Side-chain requirements for a minibinder against a GAF domain

A lysine near the end of the target's last helix stands out in an otherwise largely nonpolar site, offering both a positive charge and a long hydrocarbon stem. The target is a GAF domain-containing protein from Alphaproteobacteria, possibly a single domain of it, and the binder is an 88-residue minibinder. All structures and binding effects described here, however plausible, are computed predictions and have not been measured.

The target sequence is MPDYSGFVAALADRNGQPESAFAALEALTKEIVGVKLFTIMTSDTTEKVSERIYSNMPEAYPVSGTKPYNETYWSDIALKQRQTFVANTIEDIAGVFDDHELIDSLGCQSVINVPIVIAGEVVGTINCLHEAGFYTKERVEAAEALKLPAAACMLLHDKLKNGSGK

The starting binder sequence is DEEEDDEDDEEKAAIKEMARKLQSILRKLQKKAKGSGGSKKKKKKKKEYRLARAFLSGIRSKLDKMSKSQLELALSILDVLKDLFFKR

This is the structural model for those sequences.
Amino acid sequence: MPDYSGFVAALADRNGQPESAFAALEALTKEIVGVKLFTIMTSDTTEKVSERIYSNMPEAYPVSGTKPYNETYWSDIALKQRQTFVANTIEDIAGVFDDHELIDSLGCQSVINVPIVIAGEVVGTINCLHEAGFYTKERVEAAEALKLPAAACMLLHDKLKNGSGK
Amino acid sequence: DEEEDDEDDEEKAAIKEMARKLQSILRKLQKKAKGSGGSKKKKKKKKEYRLARAFLSGIRSKLDKMSKSQLELALSILDVLKDLFFKR
Repeated sequence: MPDYSGFVAALADRNGQPESAFAALEALTKEIVGVKLFTIMTSDTTEKVSERIYSNMPEAYPVSGTKPYNETYWSDIALKQRQTFVANTIEDIAGVFDDHELIDSLGCQSVINVPIVIAGEVVGTINCLHEAGFYTKERVEAAEALKLPAAACMLLHDKLKNGSGK
Repeated sequence: DEEEDDEDDEEKAAIKEMARKLQSILRKLQKKAKGSGGSKKKKKKKKEYRLARAFLSGIRSKLDKMSKSQLELALSILDVLKDLFFKR
């Protein structure tokens, strides 16, 4: 059974936010599912923009500003259908992701993109990458437990971003 | 005389208390989400209250399907969000 006590403590901590909350979400993800490369992306499906707001490998995948995304096979599954996207070979990743060479260079050949849904709209994705074949059916099912804590992190992030005043 | 399981009664009481806390916070979020937005900053704040309300409404609708560990997580999240949106 997952131990949520560390995540809850990190979410409640006033210091180091929102990064502390997302770092705790990464730790929870490692425990429940397993992950090598972990990122969080926001998604605005009305404006068709996204933003990476957390990365455990920031030299390769830095936190970024808002950028447009194109409608693709991937976005249909993850953003329109609100289904976890799964690929377990580098060949399948290469068919979907232009950055497949960078992914492979980091030792990753499998991916899941778990949609974070609020009010029927995808507000972001939990992106987990690992070695070939890692994201079995069982791991994909286990990743469903991440959706509630991830949605809380997204609300925290939105509140702090809007409350900072710039 | 068949005694009901005391753990089931305690769980039902915890769910009812959680539902009461959710309803109170949902009413506060609804009030904050009302009104016409004047500035871009005020419109963003109303959107974030609306999203928080939608999230918590979703939790409320699923309380009877949650495991014990999910209920404990949801309660902790609720306390954090209450502090975030209404306290310092």

That lysine, Lys159, forms a salt bridge with binder Glu48. Preceding it, the target's Leu148, Pro149, Ala151, Ala152, Leu155 and Leu156 form a hydrophobic surface, extended by Tyr4, Phe7, Val8, Leu11 and Ala12 of the first helix. The binder covers this surface with its second and third helices. Mutations are always in the binder, and each mutant is built on and compared with the current lead, initially the starting design.

The first mutant combines Ala54Met and Leu73Met. Ala54, in the second helix, grazes target Ile118 and Ala119, while Leu73, in the third, lies against Tyr4, Phe7, Leu148 and Pro149. Predicted affinity falls. Met54 makes fuller contact with its partners and reaches Glu121, but Met73 loses Phe7, and binder Glu48 no longer rests on Lys159 or hydrogen-bonds to Asn162. Flexible methionine may fit less snugly than leucine, although either mutation could be responsible.

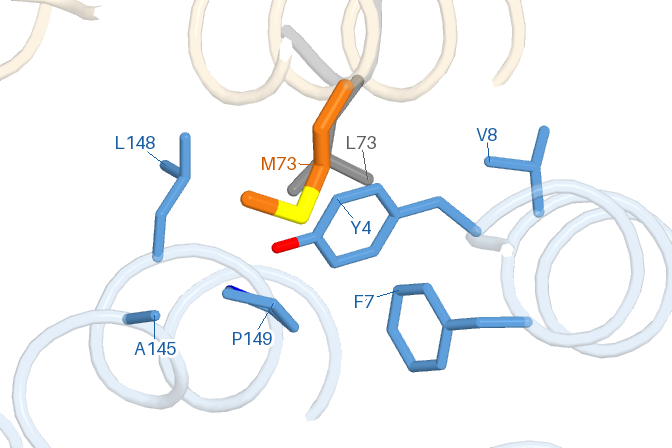
Leu73Met is shown near target Tyr4, Phe7, Leu148 and Pro149, with the old side chain gray, the new one orange and target residues blue. In every panel, a dashed line is a polar contact in that particular model; the discussion ignores those that don't recur across predictions.

Ser76Val and Arg88Trp are introduced together. Ser76, in the third helix, touches target Val8, and the terminal Arg88 only brushes Arg14. The pair is expected to reduce affinity greatly. Val76 keeps the Val8 contact and Trp88 settles against Arg14, so the contacts do not explain the loss.

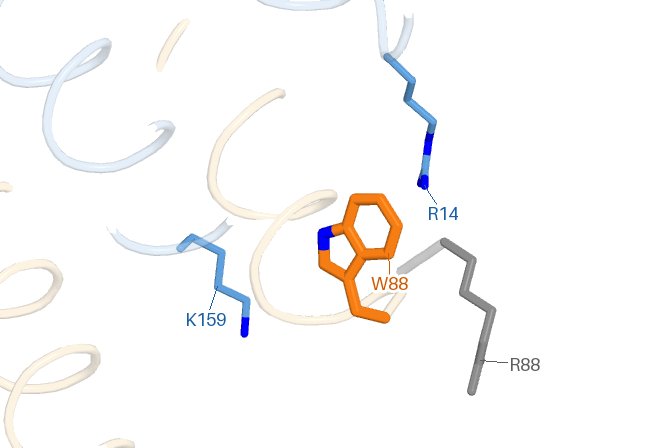
Arg88Trp is shown with target Arg14 and Lys159, the old binder superimposed on the new pose.

Leu73Phe places an aromatic ring where leucine meets target Tyr4, Phe7, Leu148 and Pro149. This mutant is far inferior by the score. The ring gains Val8 but loses Leu148, which suggests that it leans toward the target's first helix and no longer joins the two helices as well as leucine does.

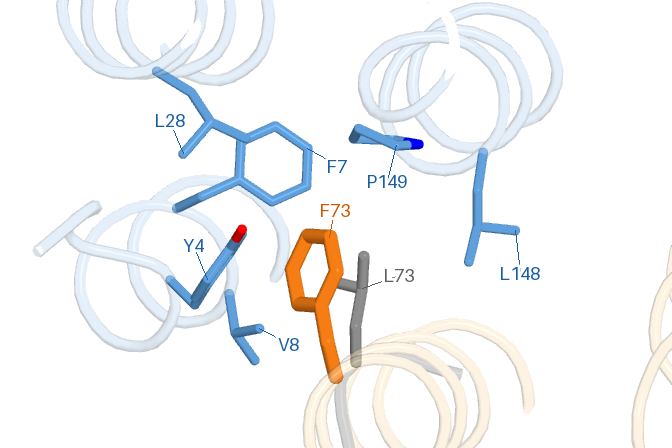
Leu73Phe is shown among target Tyr4, Phe7, Val8, Leu148 and Pro149.

Near the end of the third helix, Leu84Ile alters a residue that rests on target Leu156 and Lys159. Predicted affinity rises, and this mutant becomes the current lead. Ile84 has the same partners, while binder Glu48 loses its hydrogen bond to Asn162 and Leu73 its contact with Phe7, so neither interaction appears essential. Branching nearer the backbone may give a closer fit, but the contacts alone do not account for the gain.

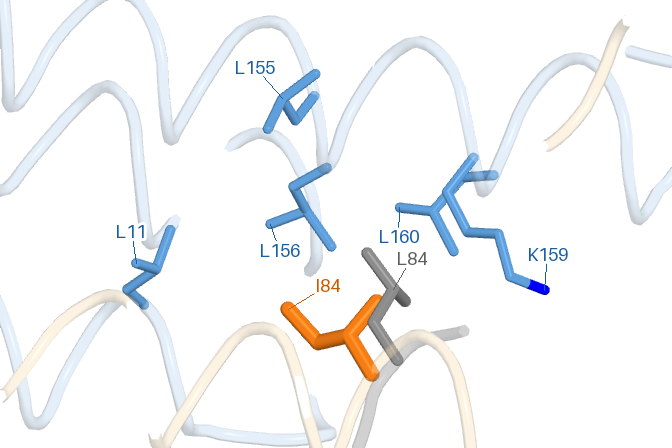
Leu84Ile is shown with target Leu155, Leu156 and Lys159.

The neighboring mutation Phe85Trp enlarges a ring that lies against target Lys159. A large reduction in affinity is expected. Trp85 touches Leu155 as well as Lys159, but the binder moves on the target. The indole may be too broad to fit without disturbing the rest of the interface.

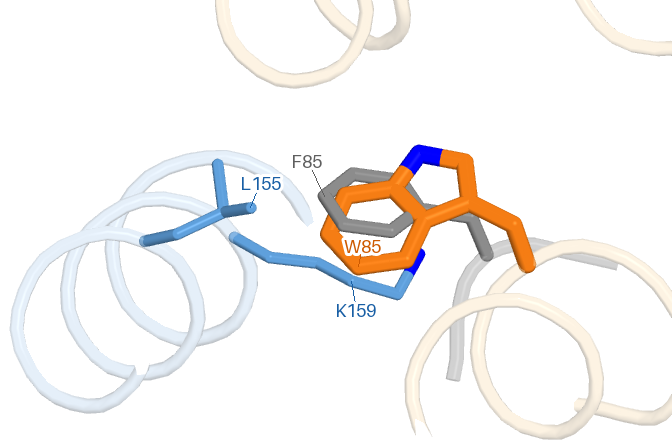
Phe85Trp is shown beside target Leu155 and Lys159.

Lys47Leu changes a second-helix residue that has no persistent contact with the target. The result is inferior by the score. Leu47 also makes no lasting contact, so any cause is probably indirect, such as the cost of putting a nonpolar group at an exposed position.

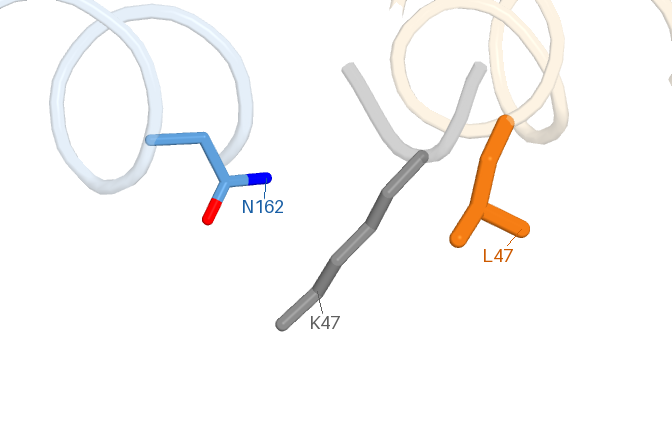
Lys47Leu is shown with target Asn162.

Phe85Met exchanges the ring resting on target Lys159 for a flexible chain. Predicted affinity falls steeply. Met85 makes only glancing contact with the lysine, and the binder is displaced. A flat six-membered ring probably supports the lysine's stem in a way that methionine cannot.

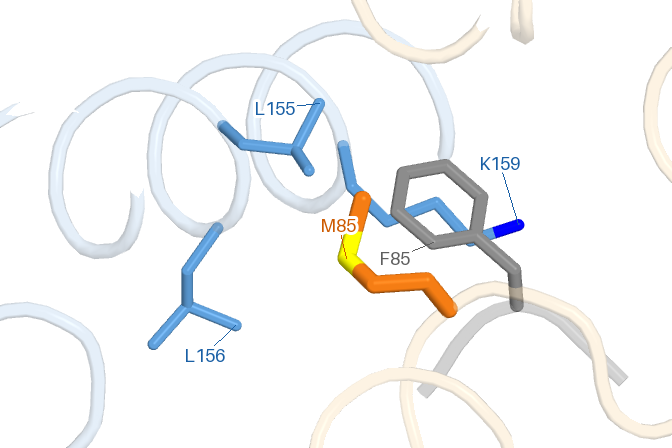
Phe85Met is shown with target Leu155, Leu156 and Lys159.

Another mutant pairs Met66Asp with Val80Ile. Met66 lies in a loop without a consistent target partner, whereas Val80, in the third helix, sits on target Leu11 and Ala12. The combination is expected to reduce affinity. Asp66 remains unengaged, Ile80 adds Val8, and the binder settles in an altered position. Binder Gln23 now touches Ile118 and hydrogen-bonds to the backbone of Val117 and Ala119, but Glu48 loses its salt bridge and binder Leu51 leaves Ile118 and Leu155. The extra bulk at position 80 may pry the helices out of register, though the new loop charge could also contribute.

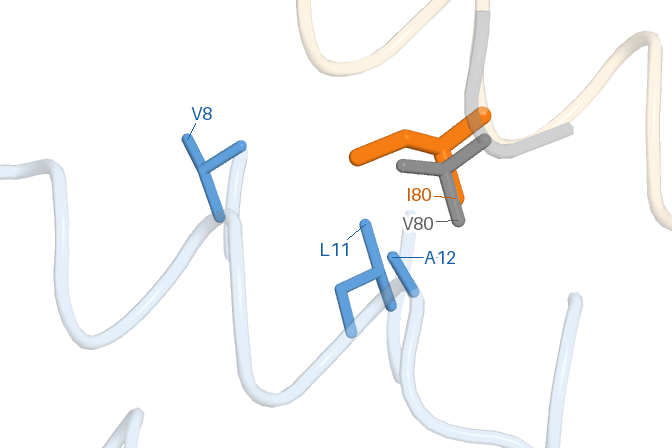
Val80Ile is shown against target Val8, Leu11 and Ala12.

Ile77Val removes one carbon from a central residue of the third helix, which in the current lead contacts target Leu11, Leu148 and Ala152. By the score, the mutant is greatly inferior. Val77 reaches only Ala152, and although binder Leu73 regains Phe7, Leu51 loses Asp158. The small side chain of target Ala152 probably leaves a hollow between the leucines that isoleucine fills and valine does not.

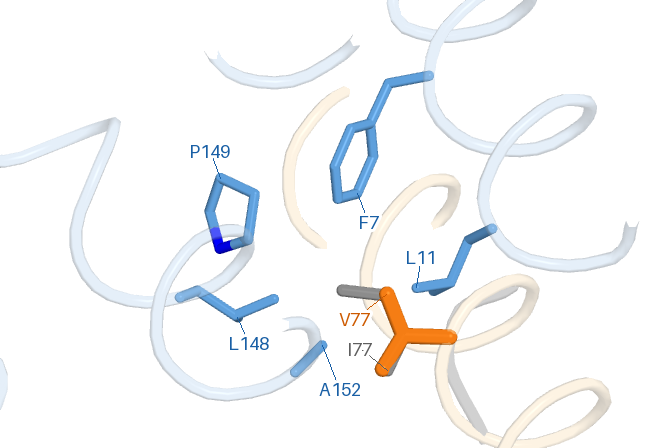
Ile77Val is shown with target Leu11, Leu148 and Ala152.

Phe55Ala is combined with Ser76Ile. Phe55, in the second helix, covers target Leu148, Ala151 and Leu155, and Ser76 adjoins Val8. Predicted affinity falls sharply. No reliable binding arrangement emerges, so new contacts cannot be assigned. Removing the ring plausibly empties part of the hydrophobic core, but both mutants with a branched residue at position 76 fare poorly, and the two effects cannot be separated.

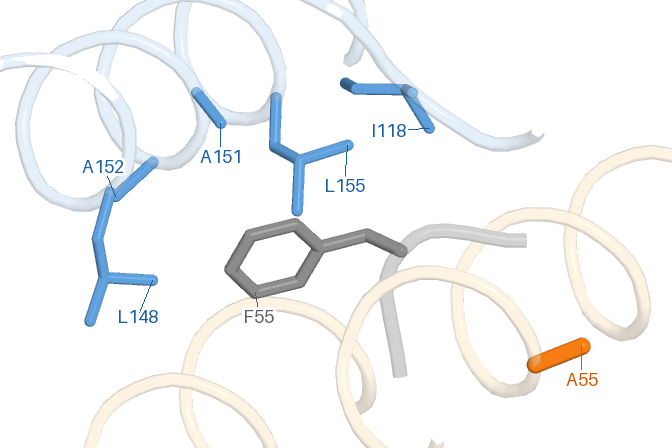
Phe55Ala is shown near target Leu148, Ala151 and Leu155, with the mutant superimposed on the earlier design's pose.

Glu48Lys, made together with Met66Leu, reverses the charge of the residue that rests on target Lys159 and forms the salt bridge, while Met66 has no regular partner. Predicted affinity is essentially unchanged, and the current lead is retained. Lys48 only skims Asp158 and Asn162, and Leu66 stays free of the target. Hydrogen bonds appear from binder Gln70 to Tyr4 and from the Ile84 backbone to Lys159. These may compensate, or the salt bridge may contribute little, as is common for ion pairs exposed to water.

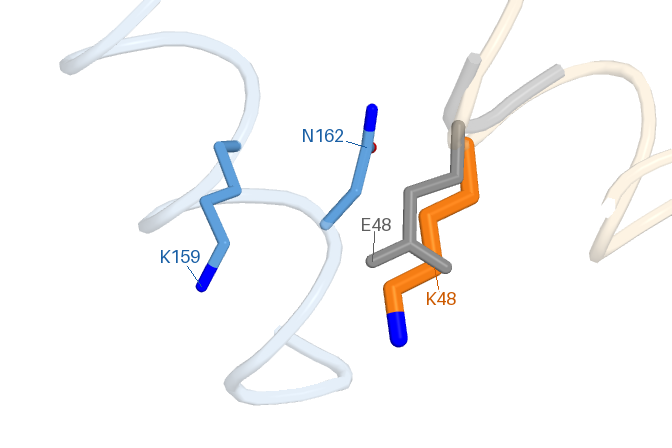
Glu48Lys is shown with target Lys159 and Asn162.

Leu73Lys and Val80Ala alter two third-helix residues, the first contacting target Tyr4, Leu148 and Pro149 and the second Leu11 and Ala12. Together they are expected to reduce affinity severely. The binder cannot be placed on the target with any certainty. A charge in a nonpolar niche and a gap over Leu11 are both likely costs, and either might suffice.

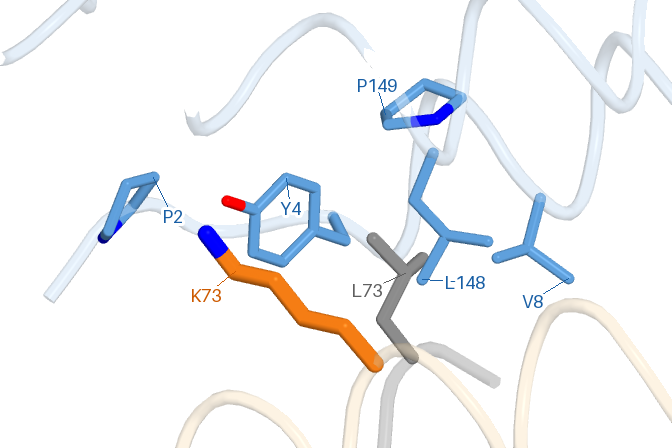
Leu73Lys is shown near target Tyr4, Leu148 and Pro149, with the mutant overlaid on the earlier design's pose.

Phe85Gly removes the side chain that lies along target Lys159. The mutant proves much inferior by the score. Gly85 is left with only marginal contact to the lysine. As with methionine, loss of the ring is the likely cause, and glycine may also loosen the end of the helix.

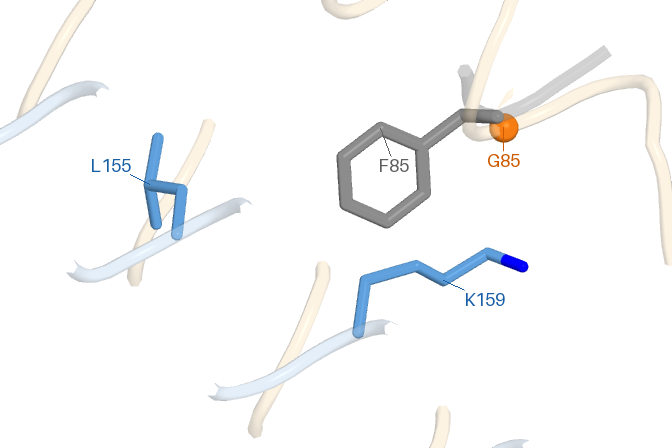
Phe85Gly is shown beside target Leu155 and Lys159.

Leu73Phe is next examined in the presence of Ile84, where Leu73 touches target Tyr4, Leu148 and Pro149. There is a large fall in predicted affinity. The ring again meets Phe7 and Val8 at the expense of Leu148. Binder Ala54 gains contact with Ala119, but Ile77 comes away from Ala152. The agreement between the two backgrounds suggests that phenylalanine has the wrong shape for this niche.

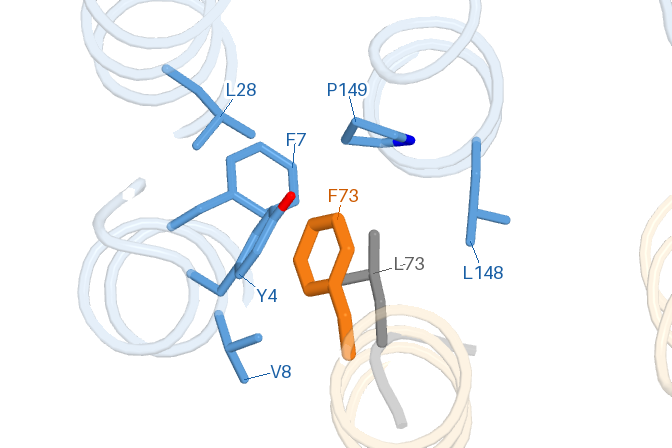
Leu73Phe in the Ile84 background is shown with target Tyr4, Phe7, Val8, Leu148 and Pro149.

Ile77Trp puts the largest side chain at the position contacting target Leu11, Leu148 and Ala152. This is expected to reduce affinity drastically. The modelling yields no dependable complex, probably because the indole cannot fit the hollow. Taken with the valine mutant, the result points to a narrow tolerance for size.

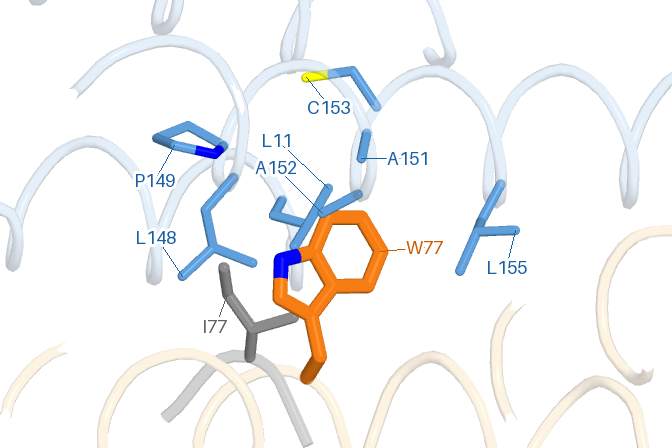
Ile77Trp is shown near target Leu11, Leu148 and Ala152, with the mutant superimposed on the earlier design's pose.

Ala52Leu is paired with Phe85Tyr. Ala52, in the second helix, lightly touches target Leu155, and Phe85 rests on Lys159. The pair is expected to enhance affinity, and both mutations pass into the current lead. Leu52 still only brushes Leu155, whereas Tyr85 keeps the Lys159 contact and adds a hydrogen bond to the Leu155 backbone. Tyrosine preserves the ring that tryptophan, methionine and glycine fail to replace, and its hydroxyl offers a plausible reason for the gain. Leu52 may also help, however, since neither mutation is tested alone.

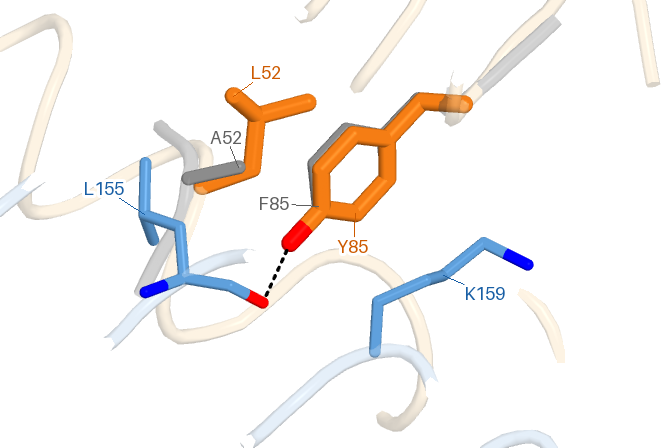
Phe85Tyr and Ala52Leu are shown with target Leu155 and Lys159.

Arg50Ala is introduced with the reversion Leu52Ala. In the second helix, Arg50 has no stable target contact and Leu52 is at the fringe of target Leu155. Predicted affinity falls substantially. The binder adopts a different orientation, with Ala50 against Met1 and Ala52 grazing Leu148. One or both of the original residues may help organize the binder's helices, but the paired change does not establish the value of Leu52 alone.

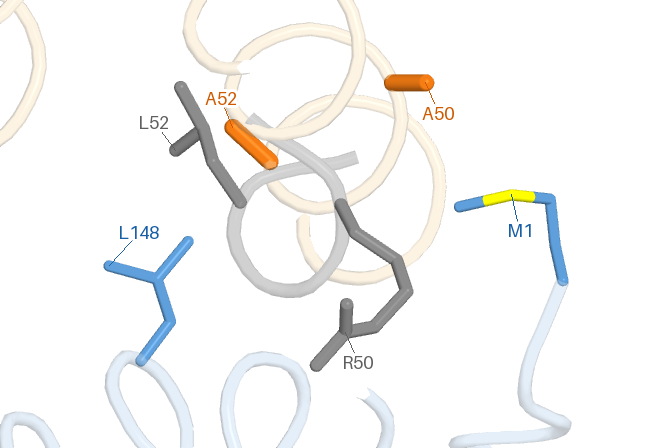
Arg50Ala and Leu52Ala are shown with target Met1 and Leu148, the old binder overlaid on the new pose.

The best design overall carries Ala52Leu, Leu84Ile and Phe85Tyr. It is far superior to the starting design by the score, and its interface is predicted with confidence.

Its sequence is DEEEDDEDDEEKAAIKEMARKLQSILRKLQKKAKGSGGSKKKKKKKKEYRLLRAFLSGIRSKLDKMSKSQLELALSILDVLKDIYFKR

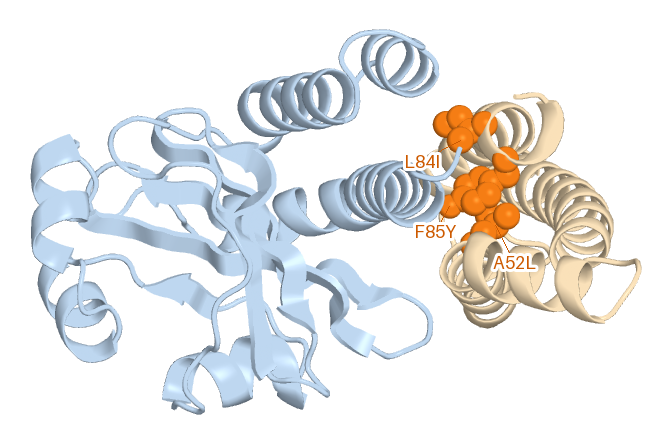
The final complex is shown with the target pale blue, the binder pale orange and side chains that differ from the start as orange spheres.

The predictions favor a binder that covers this target's helices with closely sized nonpolar side chains. At the center, they prefer Leu73 against target Tyr4, Leu148 and Pro149, and Ile77 against Leu148 and Ala152. Binder Phe55 and Val80 flank these residues and are best retained, although they are changed only in paired mutants, while Leu51 and Leu81 cover target Leu155 and remain untested. Toward Lys159, the preferred arrangement is isoleucine at position 84 against target Leu156 and a six-membered aromatic ring at 85, ideally tyrosine bonded to the Leu155 backbone and accompanied by Leu52. The Glu48 salt bridge appears negotiable.

The predictions disfavor phenylalanine at position 73, valine or tryptophan at 77, and tryptophan, methionine or glycine at 85. With less certainty, they argue against methionine or lysine at 73 and against replacing Ser76 with a branched residue. They also advise caution with Lys47 and Arg50, which may matter despite lacking lasting target contacts. Additional contacts do not reliably raise predicted affinity at this site, where fit appears to count for more than bulk.